# Side-chain swaps in a minibinder against a bacterial cold shock domain-containing protein

The target was a bacterial cold shock domain-containing protein.

Target sequence: MATGHVKWFNRRKGFGFITRGSGEDIFVHYSQISEDEQRGLEQGEKVEFELCQGPNGLHATNVHRKGKSPLQEERHPRKERRST

Starting binder sequence: QHNGKKYTAKKFFSDGMTNYIVQLSKTERADIKMFEDDGKVYLVILFYNIIGNEEYLFDMIIYAPEKKLSRVERKLRDFFKYIGVVKIEVINQ

This is the structural model for those sequences.
Amino acid sequence: MATGHVKWFNRRKGFGFITRGSGEDIFVHYSQISEDEQRGLEQGEKVEFELCQGPNGLHATNVHRKGKSPLQEERHPRKERRST
Amino acid sequence: QHNGKKYTAKKFFSDGMTNYIVQLSKTERADIKMFEDDGKVYLVILFYNIIGNEEYLFDMIIYAPEKKLSRVERKLRDFFKYIGVVKIEVINQ
């Protein structure tokens, strides 16, 4: 199992990218999201996944949502800040 | 394609991407997407089995991204040659 954060996911396109801590961008198609695939993924969301590395390129399978980091879950002043 | 089959790719622009659709058979479709992200051009090919009214992804090709569009277009041309696409029809999506 690998982990990363959703770089972006576009529901109309049906795919997006996960960024690993190493800086790699990993392709993810909506069909590889384990639960509620129609919802897609949210930018910044932490995910667990299987990394599929083969002759056809690098992509994610069995993607499980783990939620956002505490900093990304806080309301911030770009919309609403919580540092008081 | 080695079996003599010839295909037409239907090309359209949608969601900031150049899209191609190749109907390989009654039950197989290739969706091809070319797009830019973070200064790089991607080429992604998604293969679906169509069963009833549902589609199931059964394979994909994720080409390494390139800074130059022309390099990606060459990869796409080589892919079209390999599968037997001999015509591109521009459509409205």

All structures and changes in binding described here were predicted by computation, and none was measured.

## 1. F35I + L46N

The predicted effect of F35I + L46N on binding was a large loss. In the starting binder, F35 on strand 3 had rested against the target's W8, F15 and F17, and L46 on strand 4 against the target's F27 and H29. The variant could not be placed reliably, so its contacts were unknown. Both swaps reduced the nonpolar surface offered to these rings, a plausible cause, though neither could be blamed individually. The starting binder remained the working design.

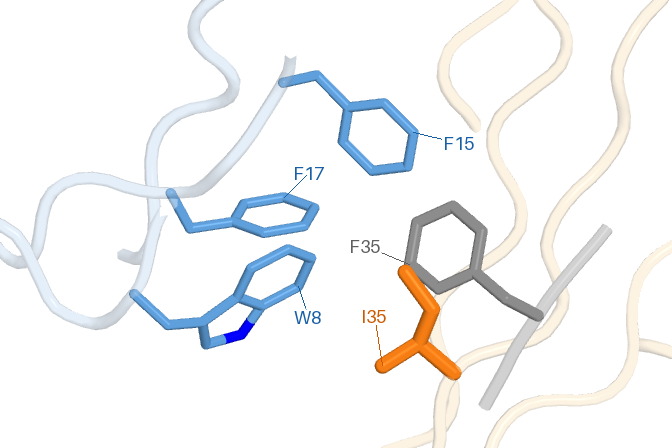
F35I beside target residues W8, F15 and F17, with the old side chain in gray, the new one in orange and the target's residues in blue. Here and below, any dashes link polar atoms that lie close in one sampled model; only those that persist from model to model count as bonds in the text.

## 2. F35I

When introduced alone, F35I impaired predicted binding. Isoleucine still met the target's W8 and F15 but no longer reached F17, suggesting that a short, branched side chain covered this aromatic patch less well than a flat ring. The backbone hydrogen bond from binder I62 also shifted from the target's N56 to G57. The swap was discarded.

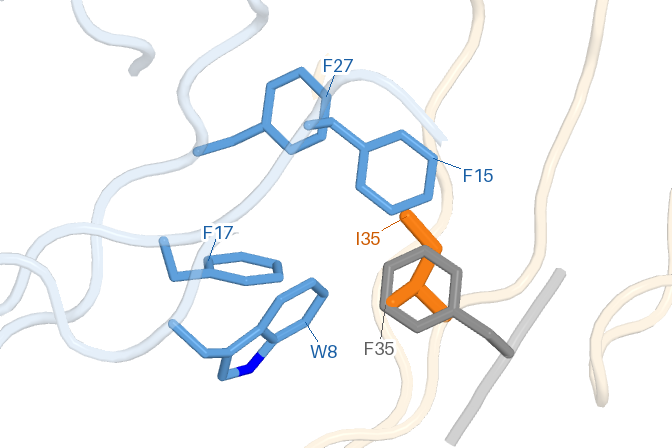
F35I with target residues W8, F15, F17 and F27.

## 3. M60Q

The modelled affinity of the M60Q variant fell behind that of the working design. Methionine, on strand 5, had packed against the target's F27 and H59, whereas glutamine only grazed these residues and H29. Binder I62 also lost its backbone hydrogen bond to target N56. Although similar in length, glutamine ends in a polar amide, which probably suited these ring faces less well. M60 was retained.

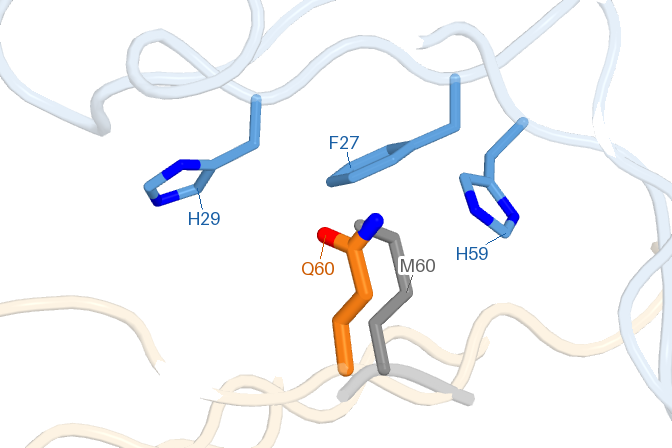
M60Q with target residues F27, H29 and H59.

## 4. L57Q

With L57Q, the binder was expected to bind much less strongly. Leucine, on strand 5, had lain against the target's H29, and the glutamine variant yielded no dependable model of the complex. That packing may have mattered to the starting binder, but the known contacts did not account for so large a drop. The working design stayed as it was.

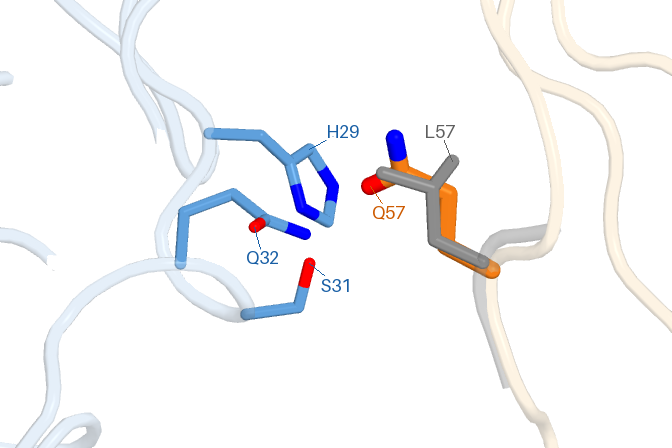
L57Q, laid onto the earlier design's pose, with target residues H29, S31 and Q32.

## 5. D37Y + L57K

For D37Y + L57K, the computed verdict was a severely impaired binder. D37, on strand 3, had formed a salt bridge with the target's K7 and both hydrogen-bonded to and packed against W8, although it lay near the like-charged target D25. Tyrosine could not supply that salt bridge, and lysine put a charge where leucine had met target H29. Either might have hurt, but the variant's position on the target was too uncertain to tell. Both swaps were dropped.

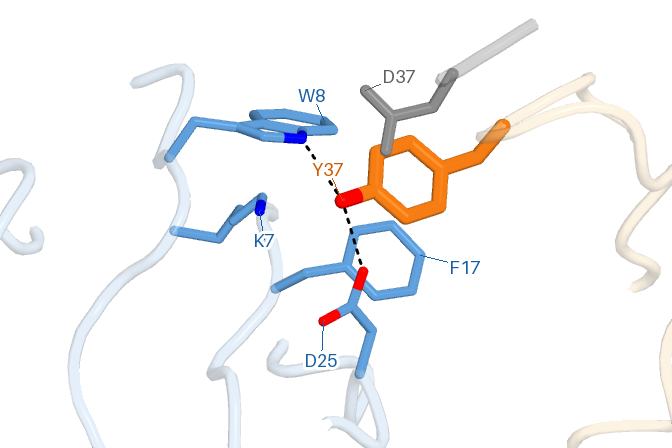
D37Y with target residues K7, W8, F17 and D25.

## 6. D37S + L57H

Against the working design, D37S + L57H was predicted to give a far poorer binder. Again, no trustworthy complex emerged. Serine removed the charge that had paired with the target's K7, while histidine replaced the leucine beside target H29 with a polar ring. Because position 57 changed both times that D37 did, the importance of the aspartate remained unresolved. Neither swap was kept.

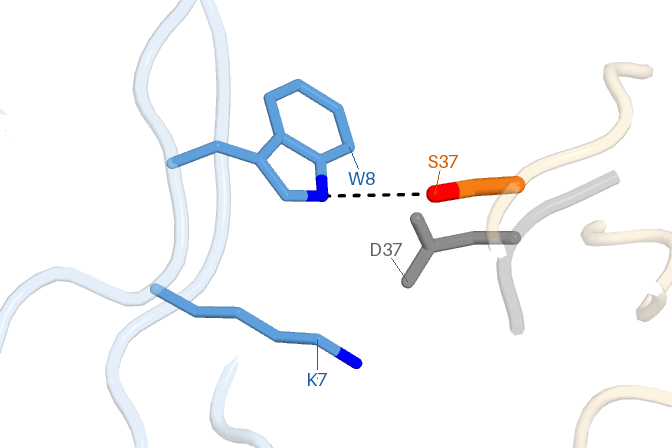
D37S with target residues K7 and W8.

## 7. Y42R + V86E

The prediction for Y42R + V86E was a large gain in binding. Tyrosine, on strand 4, had packed against the target's F17. Arginine preserved that contact and also packed against and formed a salt bridge with target D25, despite approaching the positive K7. Elsewhere, binder E55 gained a hydrogen bond to target Y30.

Position 86, in a loop, had no persistent target contact as either valine or glutamate. The new salt bridge was thus the most visible explanation, although the swaps were not tested separately. Both entered the working design.

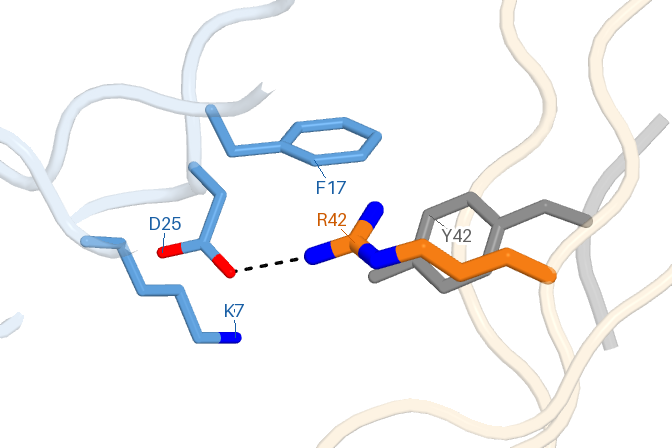
Y42R with target residues K7, F17 and D25.

## 8. R42W

Introducing R42W weakened the modelled binding. Tryptophan still lay against the target's F17 and D25, but could not form the salt bridge. Binder M60 and I62 gained packing on target Q32 and H59, respectively, while binder D38 came close to the like-charged D25. The binder also lost the packing of F35 on target W8 and the hydrogen bonds to target Y30 and N56. The result suggested that position 42 benefited more from a positive charge than from a large ring, and arginine stayed.

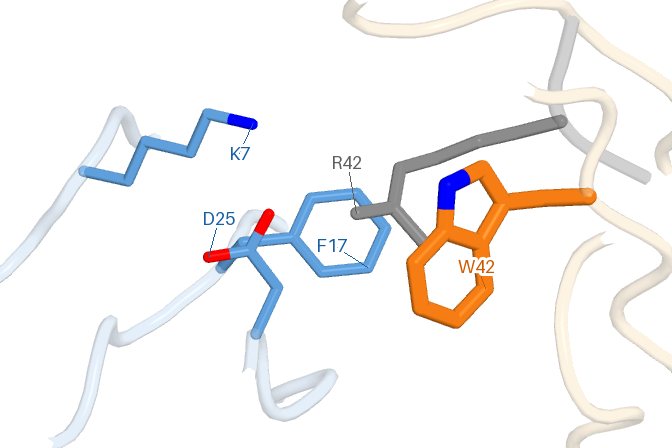
R42W with target residues K7, F17 and D25.

## 9. V90E

In predicted affinity, the V90E variant came out behind the working design. Neither residue at this strand 6 position held a lasting contact with the target, and the only change at the interface was that binder L46 no longer packed on target H29. The contacts offered little explanation. Glutamate favors strands less than valine does, so an indirect effect through the binder's fold was possible. The swap was rejected.

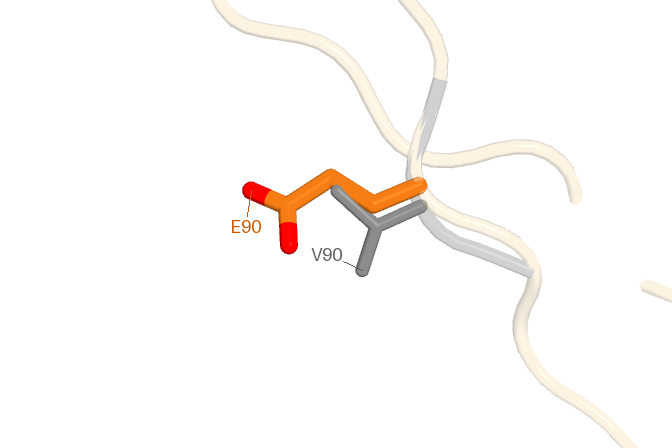
V90E, with no target residue close enough to be drawn.

## 10. K33S

Once edited by K33S, the binder was expected to bind more strongly. Lysine, on strand 3, had packed against the target's F15. Serine kept that contact and added a hydrogen bond to target K13, so a small hydroxyl group may have suited this positively charged neighborhood better than another lysine.

Binder D15 gained a hydrogen bond and packing with target N10, and binder M17 reached target W8, although binder D37 no longer packed on W8. Binder R42 moved away from target K7 and stopped packing on D25, but kept its salt bridge. K33S was carried forward.

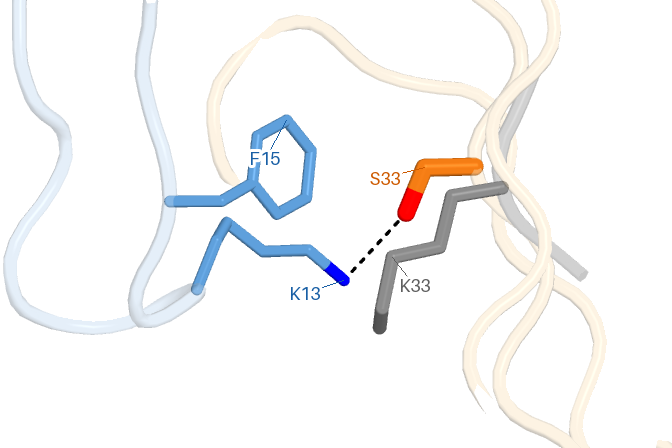
K33S with target residues K13 and F15.

## 11. L57M

The computed verdict on L57M was a roughly equivalent binder. Methionine packed against the target's H29 as leucine had, and no other contact changed. This contact evidently did not require leucine's branched shape. With no clear advantage, the swap was not adopted.

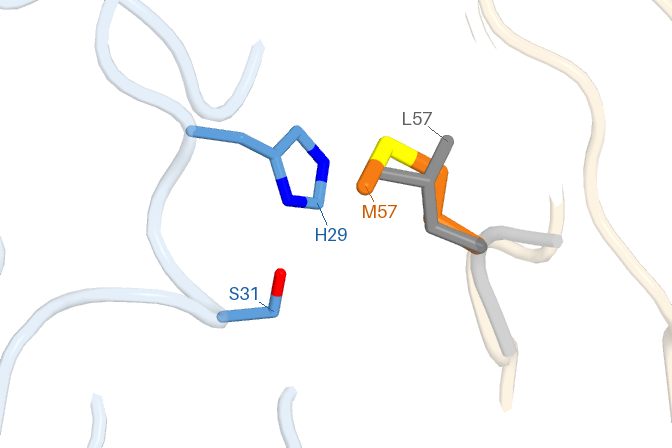
L57M with target residues H29 and S31.

## 12. I62L

Compared with the working design, I62L left predicted binding essentially unchanged. Leucine, on strand 5, retained isoleucine's packing on the target's F27 and its backbone hydrogen bond to N56, and additionally touched G57. Binder R42 drew close to target K7 again. The two isomers appeared to serve about equally well, and I62 remained.

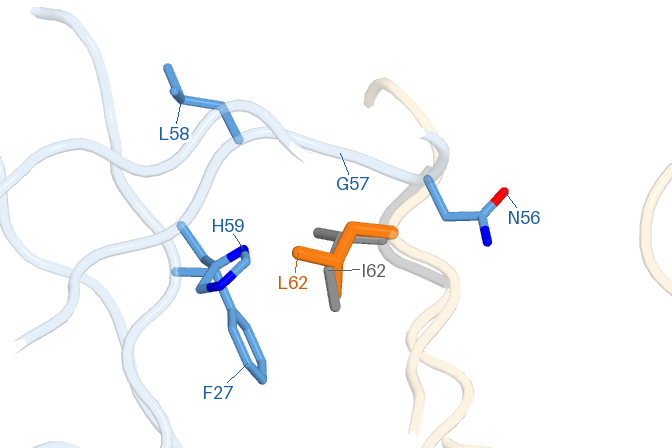
I62L with target residues F27, N56, G57, L58 and H59.

## 13. F35L + I62M

The modelled result of F35L + I62M was a loss of binding. Leucine at position 35 held only the target's W8, giving up F15 and F17. Methionine at position 62 packed on target F27 and G57 but lacked the backbone hydrogen bond to N56. Binder D15 also lost its hydrogen bond to target N10, while binder D37 regained packing on W8 and binder R42 approached K7. The thinner aromatic coverage echoed F35I, but either swap could have contributed, and neither was kept.

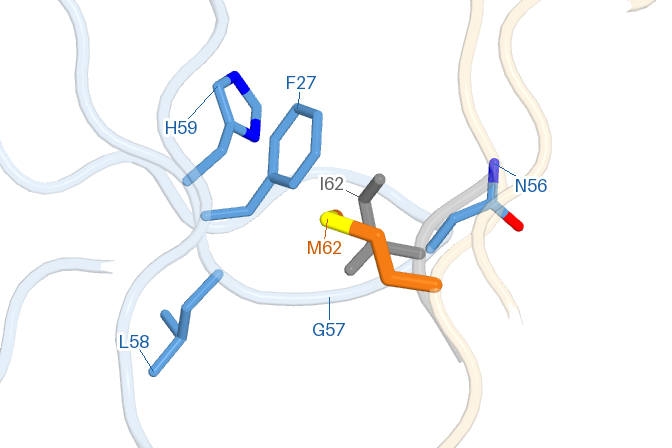
I62M with target residues F27, N56, G57, L58 and H59.

## 14. D15Y + F35Y

Introduced together, D15Y + F35Y impaired predicted binding. In the binder's loop, tyrosine at position 15 still packed against the target's R12 and K13, but lost the aspartate's hydrogen bond and packing with N10. It also removed a negative charge beside these basic residues. Tyrosine at position 35 met target W8 and F15 but not F17, so even a similar ring did not reproduce phenylalanine's fit here. The two effects could not be separated, and the working design was unchanged.

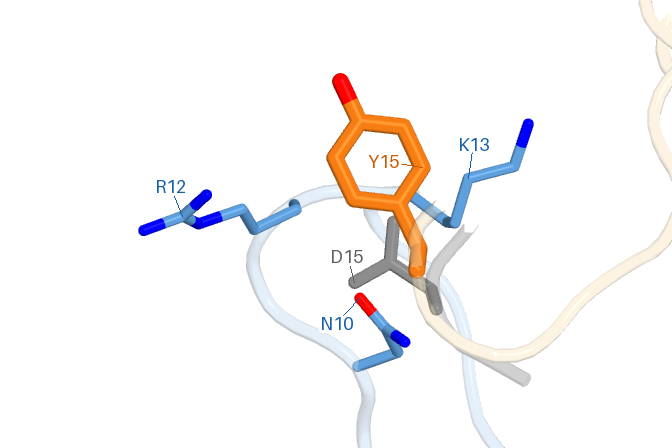
D15Y with target residues N10, R12 and K13.

## 15. I61H

The expected affinity of the I61H variant came out about even with the working design. Isoleucine, on strand 5, had only brushed the target's N56, whereas histidine packed against it, and binder L46 regained contact with target H29. Closer packing on this polar loop residue apparently added little. The swap was set aside.

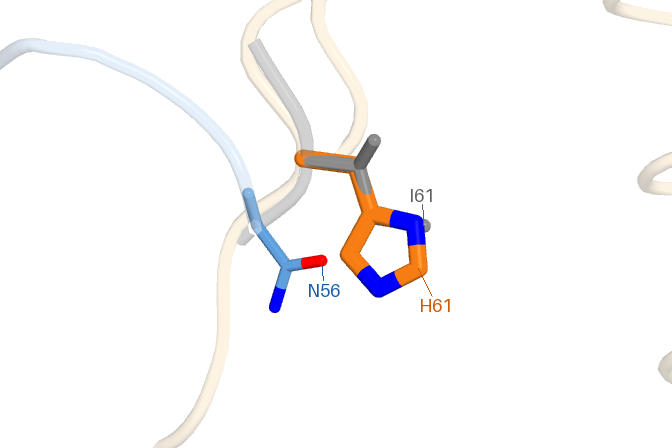
I61H with target residue N56.

## 16. D15E + L57N

With D15E + L57N, the binder was predicted to bind about as strongly as before. Glutamate kept the hydrogen bond to the target's N10 and the packing on R12 and K13, and traded packing on N10 for a salt bridge with R12. Asparagine lay against target H29 as leucine had. Binder L46 also met H29, and binder R42 neared target K7.

Position 57 could therefore accept a polar residue in this setting, in contrast to L57Q in the starting binder. The stronger modelled interface may have been more forgiving, or the two amides may have fitted differently. Neither swap was adopted.

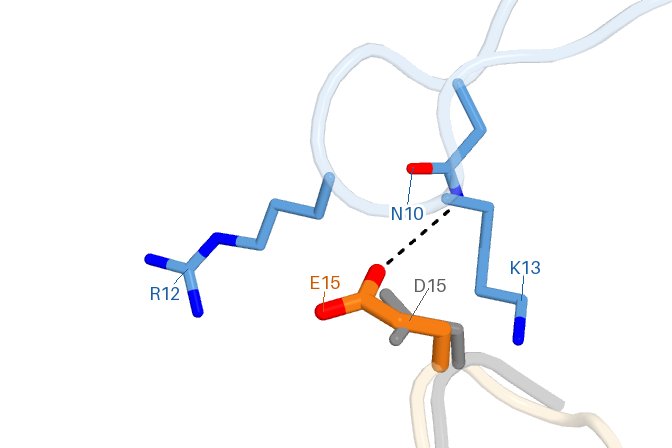
D15E with target residues N10, R12 and K13.

## 17. R74K

For R74K, the predicted verdict was a binder of about equal strength. Position 74 lay in helix 1 and made no sustained contact with the target before or after the swap. A similar result was reasonable for an exchange of positive residues away from the interface, and R74 was retained.

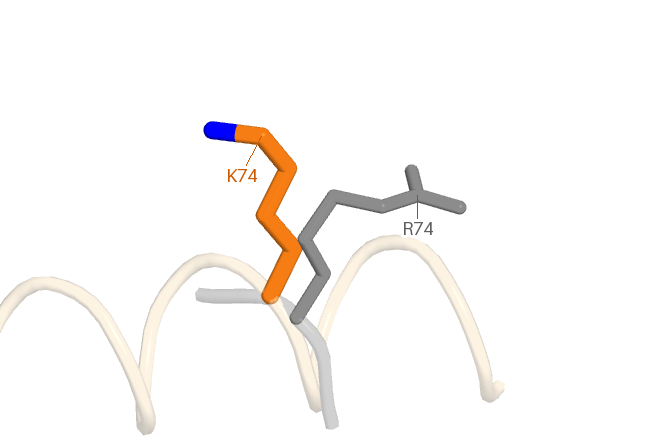
R74K, with no target residue near enough to be shown.

## 18. D38S

Relative to the working design, D38S left the modelled binding much the same. The loop aspartate had formed a salt bridge with the target's K7 while sitting near the like-charged D25. Serine hydrogen-bonded to K7 instead, so the weaker attraction may have been offset by relief of repulsion. Binder D37 and L46 gained packing on target W8 and H29, respectively, and binder D15 lost its packing on target N10. The swap was not carried forward.

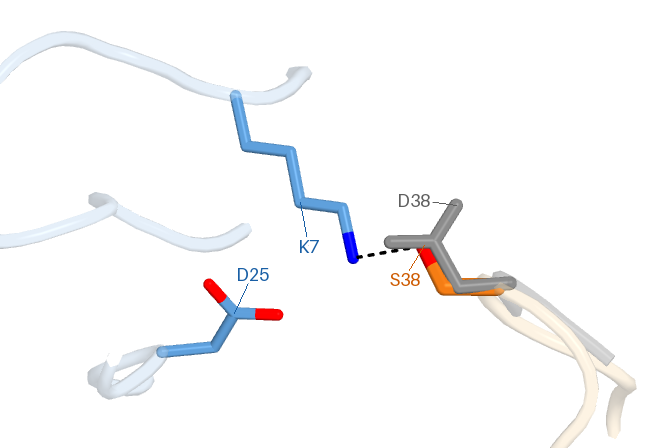
D38S with target residues K7 and D25.

## 19. D15E

The prediction for D15E alone was no appreciable change in binding. Glutamate preserved the hydrogen bond to the target's N10 and the packing on N10, R12 and K13, and added a salt bridge with R12. Such pairings on a loop may gain little once the costs of displacing water and restraining long side chains are paid. D15 stayed in place.

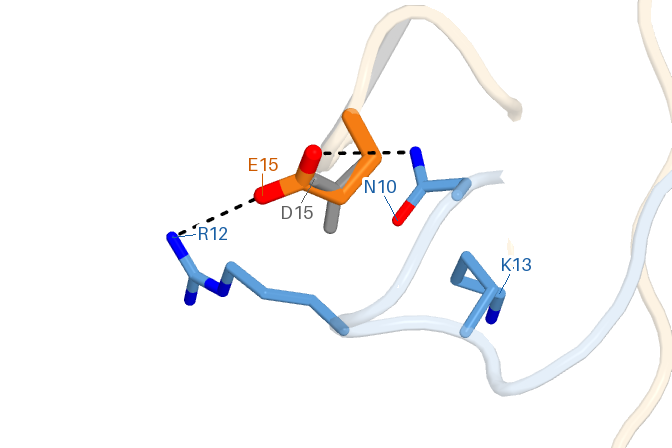
D15E with target residues N10, R12 and K13.

## What the predictions favored

The best design carried K33S + Y42R + V86E. It had a confidently modelled interface and was predicted to bind far better than the starting binder.

Final binder sequence: QHNGKKYTAKKFFSDGMTNYIVQLSKTERADISMFEDDGKVRLVILFYNIIGNEEYLFDMIIYAPEKKLSRVERKLRDFFKYIGVEKIEVINQ

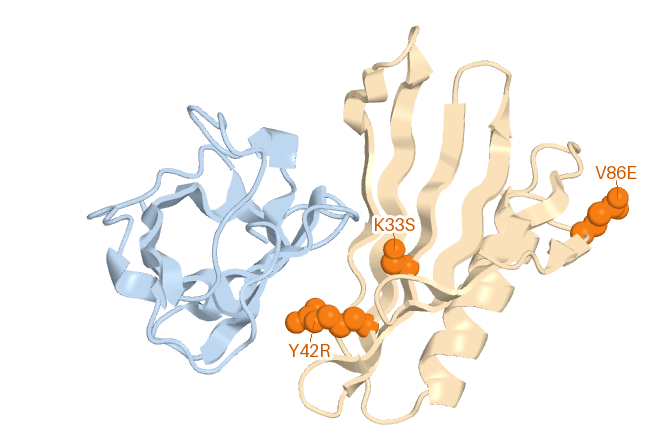
The whole final complex, with the target in pale blue, the binder in pale orange and the side chains that differ from the start as orange spheres.

The predictions favored nonpolar side chains over the target's exposed rings. Binder F35 covered target W8, F15 and F17, and every replacement tried lost the F17 contact. Methionine was preferred to glutamine at binder position 60, against target F27 and H59, while isoleucine or leucine served at position 62. Binder M17, V44 and L46 added packing and Y48 hydrogen-bonded to target H29, but none of these was varied alone.

Around this core, the predictions favored matched polar groups: arginine at binder position 42 for target D25, serine at 33 for target K13, and either aspartate or glutamate at 15 for the target's N10, R12 and K13. Binder D37 and D38 paired with target K7, although serine sufficed at 38. Beside target H29, binder position 57 accepted leucine, methionine and, alongside D15E, asparagine.

The changes to avoid, on these predictions, were replacing F35, glutamine at 60, tryptophan at 42 and glutamate at 90, outside the interface. Glutamine at 57, and lysine or histidine there combined with the loss of D37, were strongly disfavored in the starting binder. The backbone hydrogen bond from binder position 62 to target N56 also appeared worth preserving, since every variant seen to lose it was predicted to bind less well.